The target is mycobactin synthase protein K from Mycobacteriaceae: MIGSWHGTDGGYLELYWAAKDLISHYYDADPYDLGLHAAIADLSKVNRGFGPLLLPRIVASVFANEPRCRRIMFDPDHRNTATRRLCEWAGCKFLGEHDTTNRRMALYALEAPTTAA

The starting binder is a nanobody, numbered sequentially along its chain: QVQLVESGGGLVQAGDSLTLSCAASGRTDIIRRIGWFRQHPGKEREFVASIDLFFGTLYYADSVKGRFTISRDDVKNMVYLQMNSLKPEDTAVYYCAAGTRKGDGRTTDEYDYWGQGTQVTVSS

The predicted pose of the binder on its target:
């Protein structure tokens, strides 16, 4: 685990090395892939409207602070439709649903934007 | 369903500045990209600028680089086109458009929702 953060609204973020996590058994993990867990009471509230305010800012910060990271991984519970819709809106690649030892997850990868634009 | 309304068009002199606004309403949660296009009399719509609302990446047509700036206000669901150093060649109807998919947003077929347009006229 690289770090965790607590918001004043009861939100929670956790950043970790995906290659050292259980999820690495379900896809071809790169050593610098990062995983992001968000336990925000309502992530949809902070990402509502025209442009989600929180998730894009977090993603941009992660990519800026770890240039070797080319992908951010999300593994919501398969029933977490709100988070899955956010992943789809963000343009994540869907890597399937997988049964782990303690839950069924939907695995998503968000690739860093190309620098050759 | 997404509705877009452009505003801020008008008649200005060459060298003047003008700011266009695009107000989005309806299903704004599905919008990934906002683009500006313009249509000269008798011509097809041409790309002006676009913004990716997730990564914030900005794209400009070569003819407007350095003079036009696209920006956003997430609280108001507004996208702006700041047009500086206007030329008579910039005279056109300006449209904002919204797309729901990734891409650089340079072509009209990338956009599913269109505003009604606002006239910009630049006199010499």
């Amino acid at each position: 685990m690289i770090g965790s953060w607590h918001g004043t609204d009861g939100g929670y973020l956790e950043l970790y090395w995906a290659a050292k996590d259980l999820i690495s058994h379900y896809y071809d993990a790169d050593p610098y892939d990062l995983g992001l867990h968000a336990a925000i009471a309502d992530l949809s509230k902070v990402n509502r409207g025209f442009g989600p305010l929180l998730l894009p800012r977090i993603v941009a910060s992660v990519f800026a602070n770890e240039p070797r990271c080319r992908r951010i991984m999300f593994d919501p519970d398969h029933r977490n439709t709100a988070t899955r819709r956010l992943c789809e809106w963000a343009g994540c690649k869907f890597l399937g649903e997988h049964d782990t030892t303690n839950r069924r997850m939907a695995l998503y990868a968000l690739e860093a934007p190309t620098t050759a634009a | 369903q997404v509705q877009l309304v452009e505003s801020g068009g008008g008649l200005v002199q060459a060298g003047d500045s003008l700011t266009l606004s695009c107000a989005a309403s309806g299903r704004t949660d599905i919008i990934r990209r906002i683009g500006w296009f313009r249509q000269h009399p008798g011509k097809e719509r041409e790309f002006v600028a676009s913004i990716d609302l997730f990564f914030g990446t900005l794209y400009y047509a070569d003819s407007v680089k350095g003079r036009f700036t696209i920006s956003r206000d997430d609280v108001k669901n507004m996208v702006y086109l700041q047009m500086n150093s206007l030329k008579p060649e910039d005279t056109a109807v300006y449209y904002c458009a919204a797309g729901t998919r990734k891409g650089d947003g340079r072509t009209t077929d990338e956009y599913d929702y269109w505003g009604q347009g606002t006239q910009v006229t630049v006199s010499s």

All structures and binding outcomes here are computed estimates, and none has been measured.

If I introduce I30->D and R32->Y into the binder's CDR1, does binding go down?

Prediction: Yes, it drops. Originally I30 grazes target W89, and R32 hydrogen-bonds to the backbone of target W89 and A90. The mutant cannot be placed reliably. Losing those bonds may matter, but neither change is isolated. The starting design remains the incumbent, our best so far.

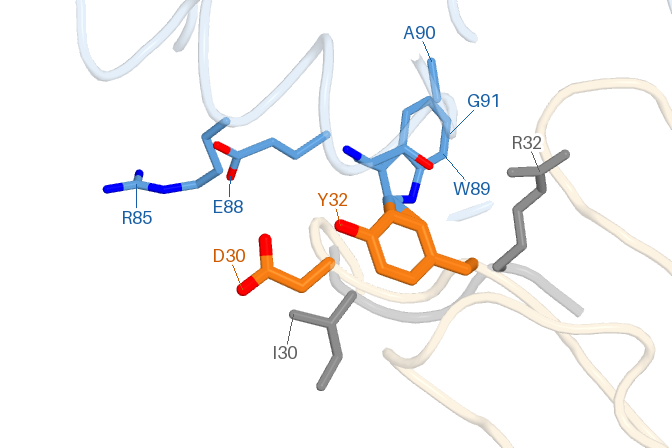
I30->D and R32->Y near target W89 and A90, with old side chains gray, new ones orange and target residues blue. The close-ups each come from a single predicted structure, whose polar contacts are dashed; the text follows the consensus of the predictions, so the two can differ.

How would you classify Y59->H in CDR2: enhancing, neutral or detrimental?

Prediction: Neutral. Neither side chain keeps a steady contact with the target, and the incumbent stays.

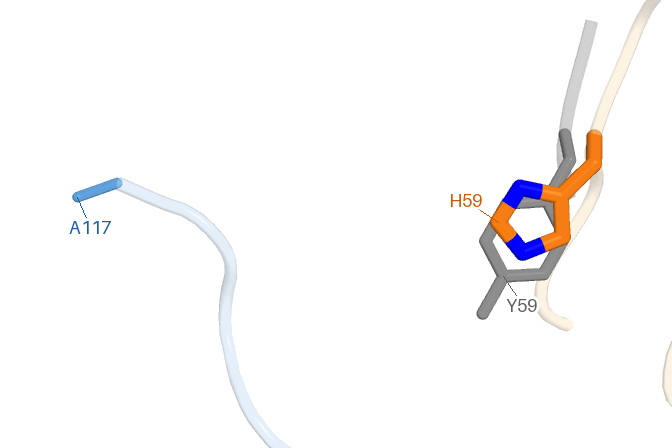
Y59->H, shown with target A117.

Say we engineer D29->F into CDR1. Gain, loss or no real change in binding?

Prediction: Loss. D29 only brushes target G49 and W89, and the mutant's placement is uncertain, so the contacts do not explain this result.

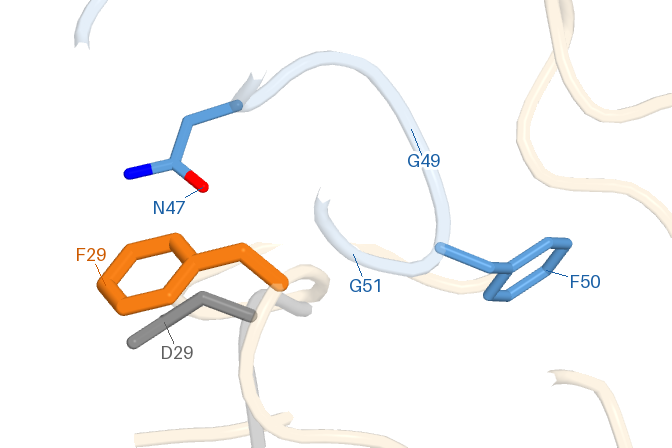
D29->F beside target N47, G49 and F50.

So if I introduce L53->F into CDR2, does binding go down?

Prediction: No, it holds steady. Both side chains rest against target F50, suggesting that either hydrophobic shape serves. We keep leucine.

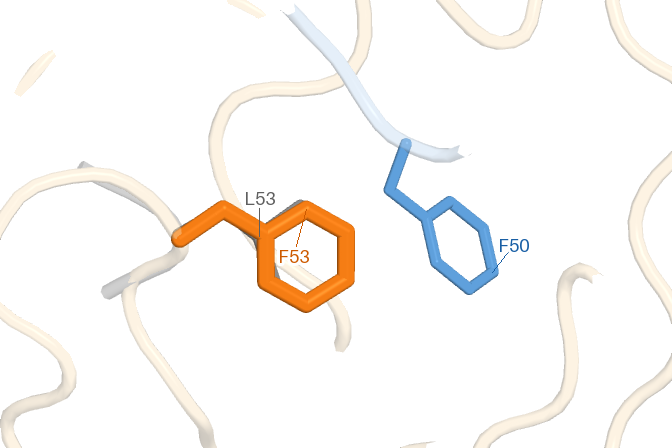
Binder L53->F with target F50.

Is F54->W in CDR2 enhancing, neutral or detrimental for affinity?

Prediction: Detrimental. F54 sits in a hydrophobic patch formed by target L55, P56, V59, W89, A90 and L110. Tryptophan may be too bulky there, though the mutant gives no dependable structure to check.

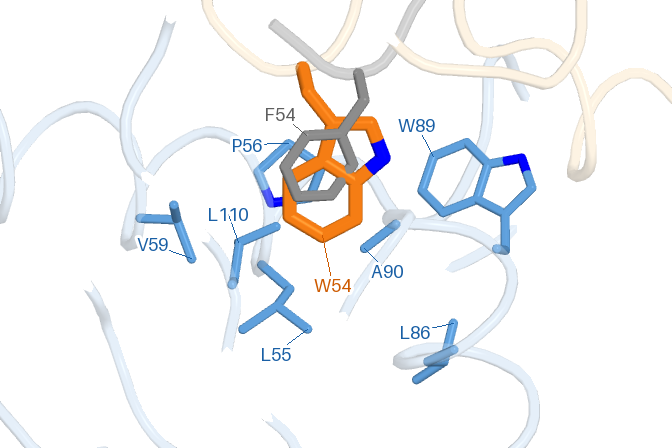
F54->W among target P56, V59, W89 and L110.

Say we build in R32->L and F54->Y together. Gain, loss or no real change?

Prediction: Loss. Leucine cannot make R32's side-chain hydrogen bonds to the target backbone, and tyrosine adds a hydroxyl where F54 meets nonpolar groups. Either could hurt, but how this mutant sits is unresolved.

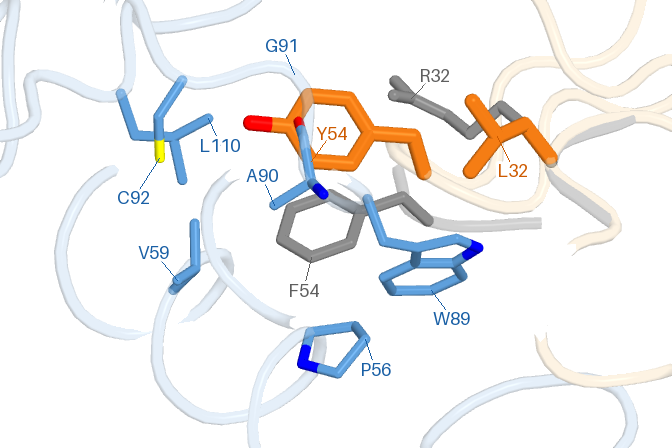
R32->L and F54->Y, laid onto the earlier design's pose, near target V59, W89 and A90.

If I put I31->P into CDR1, does binding fall?

Prediction: No, it stays about level. Proline keeps the contact with target F50 and the backbone hydrogen bond to target W89. The binder shifts: its I30 now meets target P52 and W89, while its N77 loses a bond to the target's F50 backbone. These effects may cancel, and we keep isoleucine.

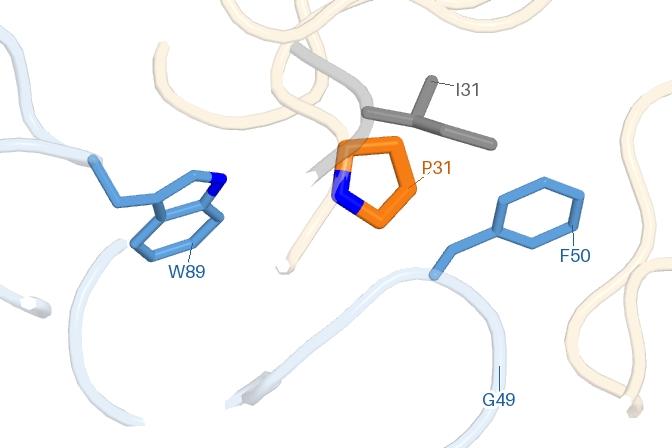
I31->P with target G49, F50 and W89.

How would you class D29->Y in CDR1: enhancing, neutral or detrimental?

Prediction: Detrimental. Aspartate's light touch on target G49 and W89 gives way to a complex too uncertain to interpret. Both aromatics tried here fare poorly, for reasons the contacts leave open.

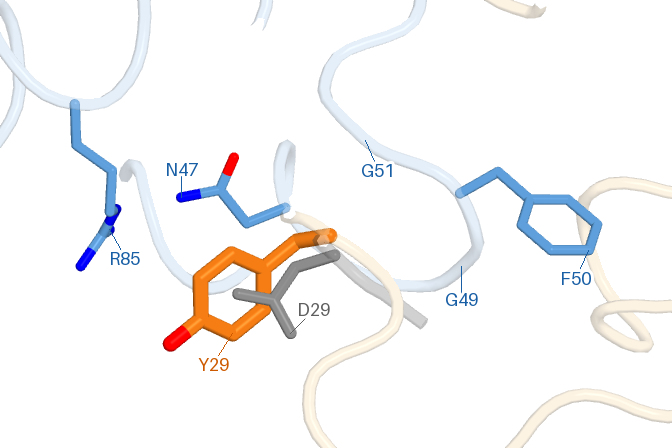
D29->Y near target N47, G49 and R85.

Suppose we engineer F54->M into CDR2. Gain, loss or no real change?

Prediction: A large gain. Methionine gives up target L110 but keeps target L55, P56, V59, W89 and A90, while binder N77 adds a hydrogen bond to the backbone of target R48. A flexible hydrophobic chain plausibly fits this patch better than a rigid ring. This mutant becomes the incumbent.

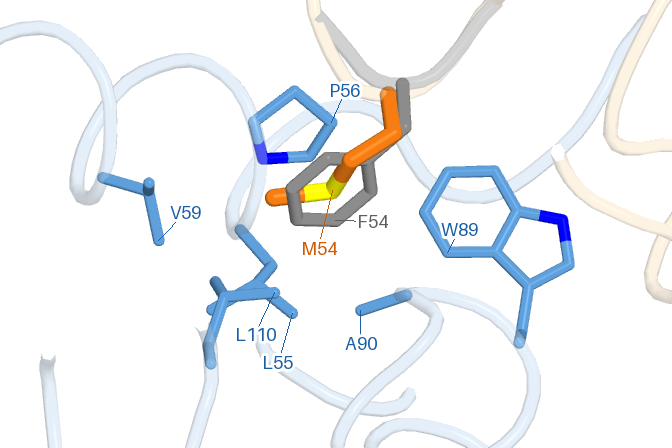
F54->M among target L55, P56, V59, W89 and A90.

So if I add D29->R and I34->L in CDR1, does binding go down?

Prediction: No, it goes up. In the incumbent, D29 lies against target V46. The longer arginine touches target V46 and N47 and hydrogen-bonds to the backbone of target S44 and K45, as a good donor can. L34 contacts target F50 just as I34 does, though binder V79 loses touch with that ring. We cannot divide the credit, and both changes carry forward.

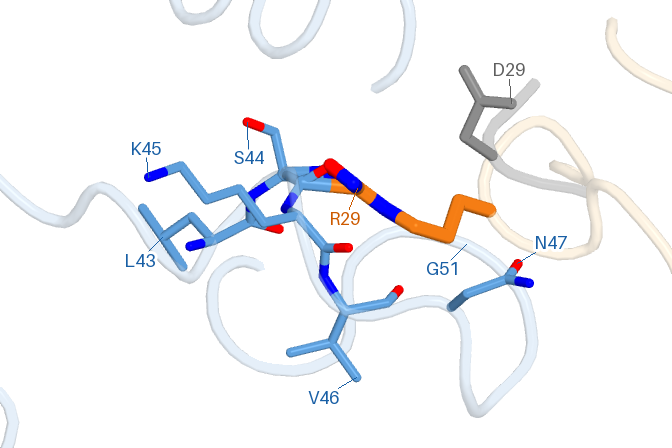
D29->R beside target S44, K45, V46 and N47.

Would you call F55->L in CDR2 enhancing, neutral or detrimental?

Prediction: Strongly detrimental. F55 spans target L110 and P113, whereas leucine reaches only P113. Binder R29 also loses its packing against target V46, as does binder M54 against target L55. The smaller side chain probably leaves this surface underfilled.

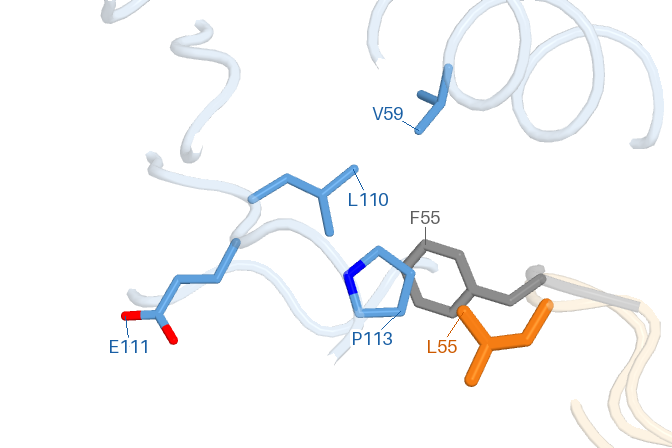
Binder F55->L with target V59, L110 and P113.

Say we try F55->Y instead. Gain, loss or no real change?

Prediction: Loss. Tyrosine keeps target P113 and hydrogen-bonds to the backbone of target E111, but lets go of target L110. Binder R72 gains contact with target F50, while R29 stops packing against target V46. The new bond apparently does not repay the lost hydrophobic contact.

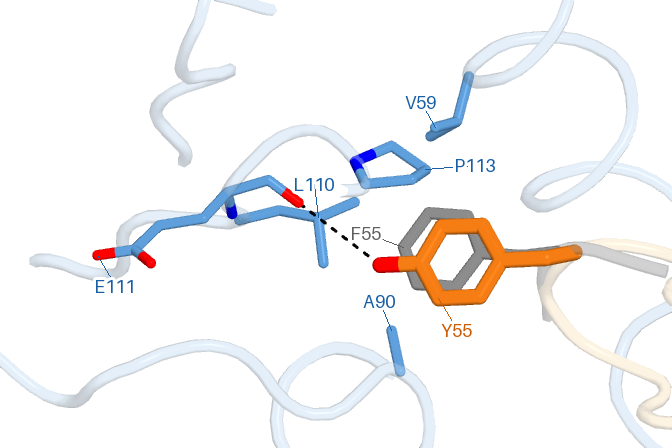
F55->Y near target L110, E111 and P113.

If I introduce G26->N into CDR1, does binding drop?

Prediction: Yes, sharply. G26 has no lasting target contact, and asparagine merely skims target G49. Yet binder T28 loses its hydrogen bonds to the backbone of target G49 and G51, and R29 slips off target V46. New contacts, from binder I30 to target W89 and from I31 to the target's F50 backbone, do not compensate. Glycine may permit a loop shape that positions its neighbours.

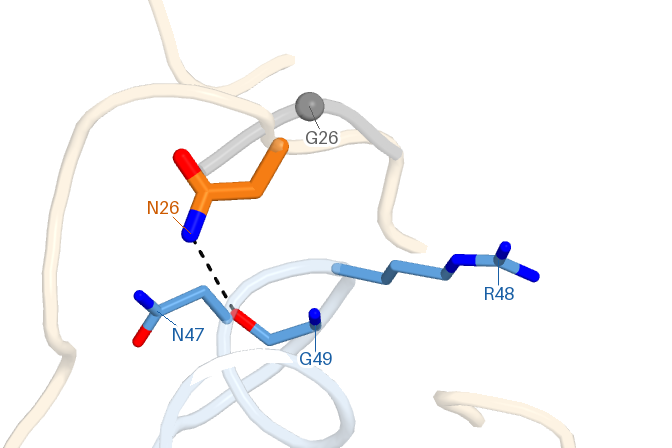
G26->N beside target N47, R48 and G49.

Taken together, are L34->V and M54->F enhancing, neutral or detrimental?

Prediction: Strongly detrimental. The shorter valine hardly reaches target F50, and phenylalanine trades target L55 for L110. Binder T28 again loses its bonds to target G49 and G51, and R29 its packing on target V46, despite new contacts elsewhere. Restoring the ring probably hurts, given the earlier F54->M result, but valine's share is unknown.

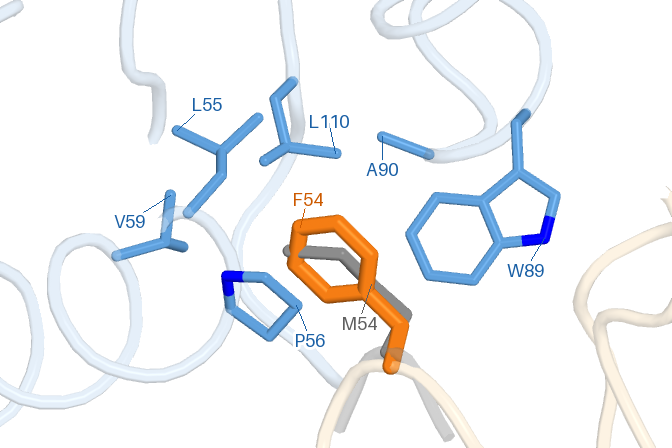
M54->F among target L55, P56, W89 and L110.

Say we put R29->D and M54->F into the incumbent. Gain, loss or no real change?

Prediction: A large loss. We remove both the arginine that bonds to target S44 and K45 and the methionine in the hydrophobic patch, and no trustworthy arrangement emerges. This mutant differs from the start only by L34, so that leucine alone seems unable to sustain the gains.

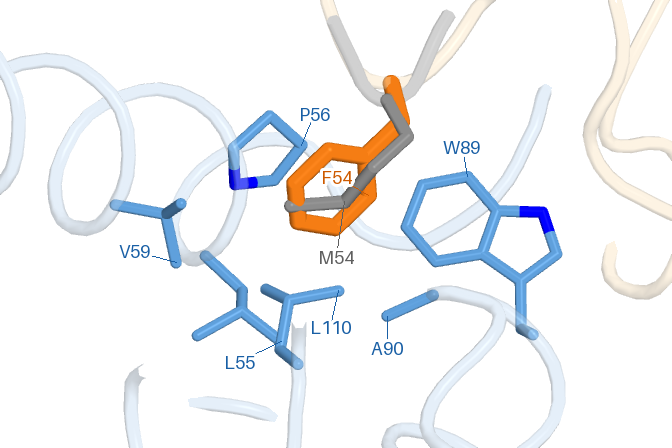
M54->F with target V59, W89 and A90.

So if I introduce F55->W into CDR2, does binding go down?

Prediction: No, it rises. Tryptophan keeps target L110 and P113 and extends to target V59 and F63. Binder R72 also meets target F50, but it does so in the poorer tyrosine mutant too, so broader hydrophobic coverage is the likelier explanation. We keep this change.

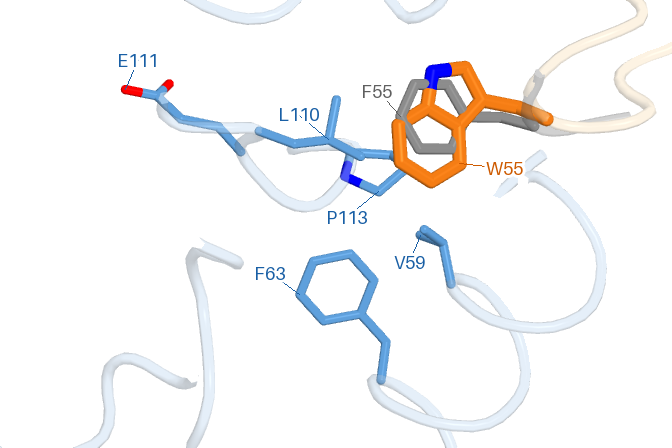
F55->W among target V59, F63, L110 and P113.

The best design overall carries D29->R, I34->L, F54->M and F55->W: QVQLVESGGGLVQAGDSLTLSCAASGRTRIIRRLGWFRQHPGKEREFVASIDLMWGTLYYADSVKGRFTISRDDVKNMVYLQMNSLKPEDTAVYYCAAGTRKGDGRTTDEYDYWGQGTQVTVSS

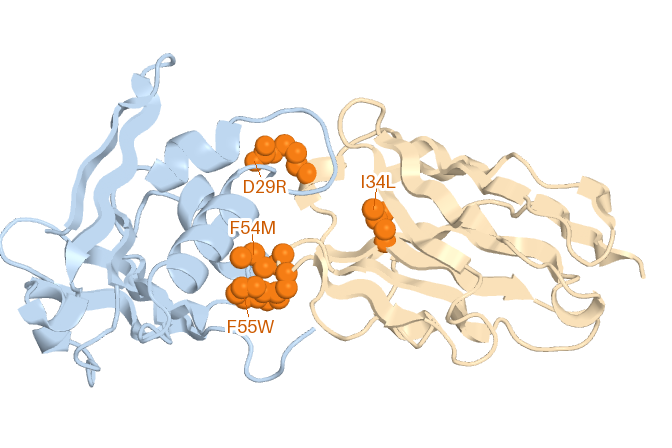
The whole final complex, with the target pale blue, the binder pale orange and side chains that differ from the start as orange spheres.

This design is predicted to bind far better than the start, with moderate confidence in its interface. What, then, does the target want?

The predictions favor a binder that surrounds target F50, here with A24, T28, I31, L34, L53 and R72. They also favor hydrogen bonds to the target's backbone: from binder T28, D74 and N77 around target G49, from R32 to target W89, and from R29, whose partner in the final model is target V46. Arginine at 29 and leucine at 34 are supported only as a pair.

In CDR2, the predictions favor two different hydrophobic shapes side by side: flexible methionine at 54, against target P56, V59, W89 and A90, and broad tryptophan at 55, across target V59, F63, L110 and P113. They argue against aromatics at binder positions 29 and 54, leucine or tyrosine at 55, and asparagine in place of G26, a residue that appears to matter without steadily touching the target.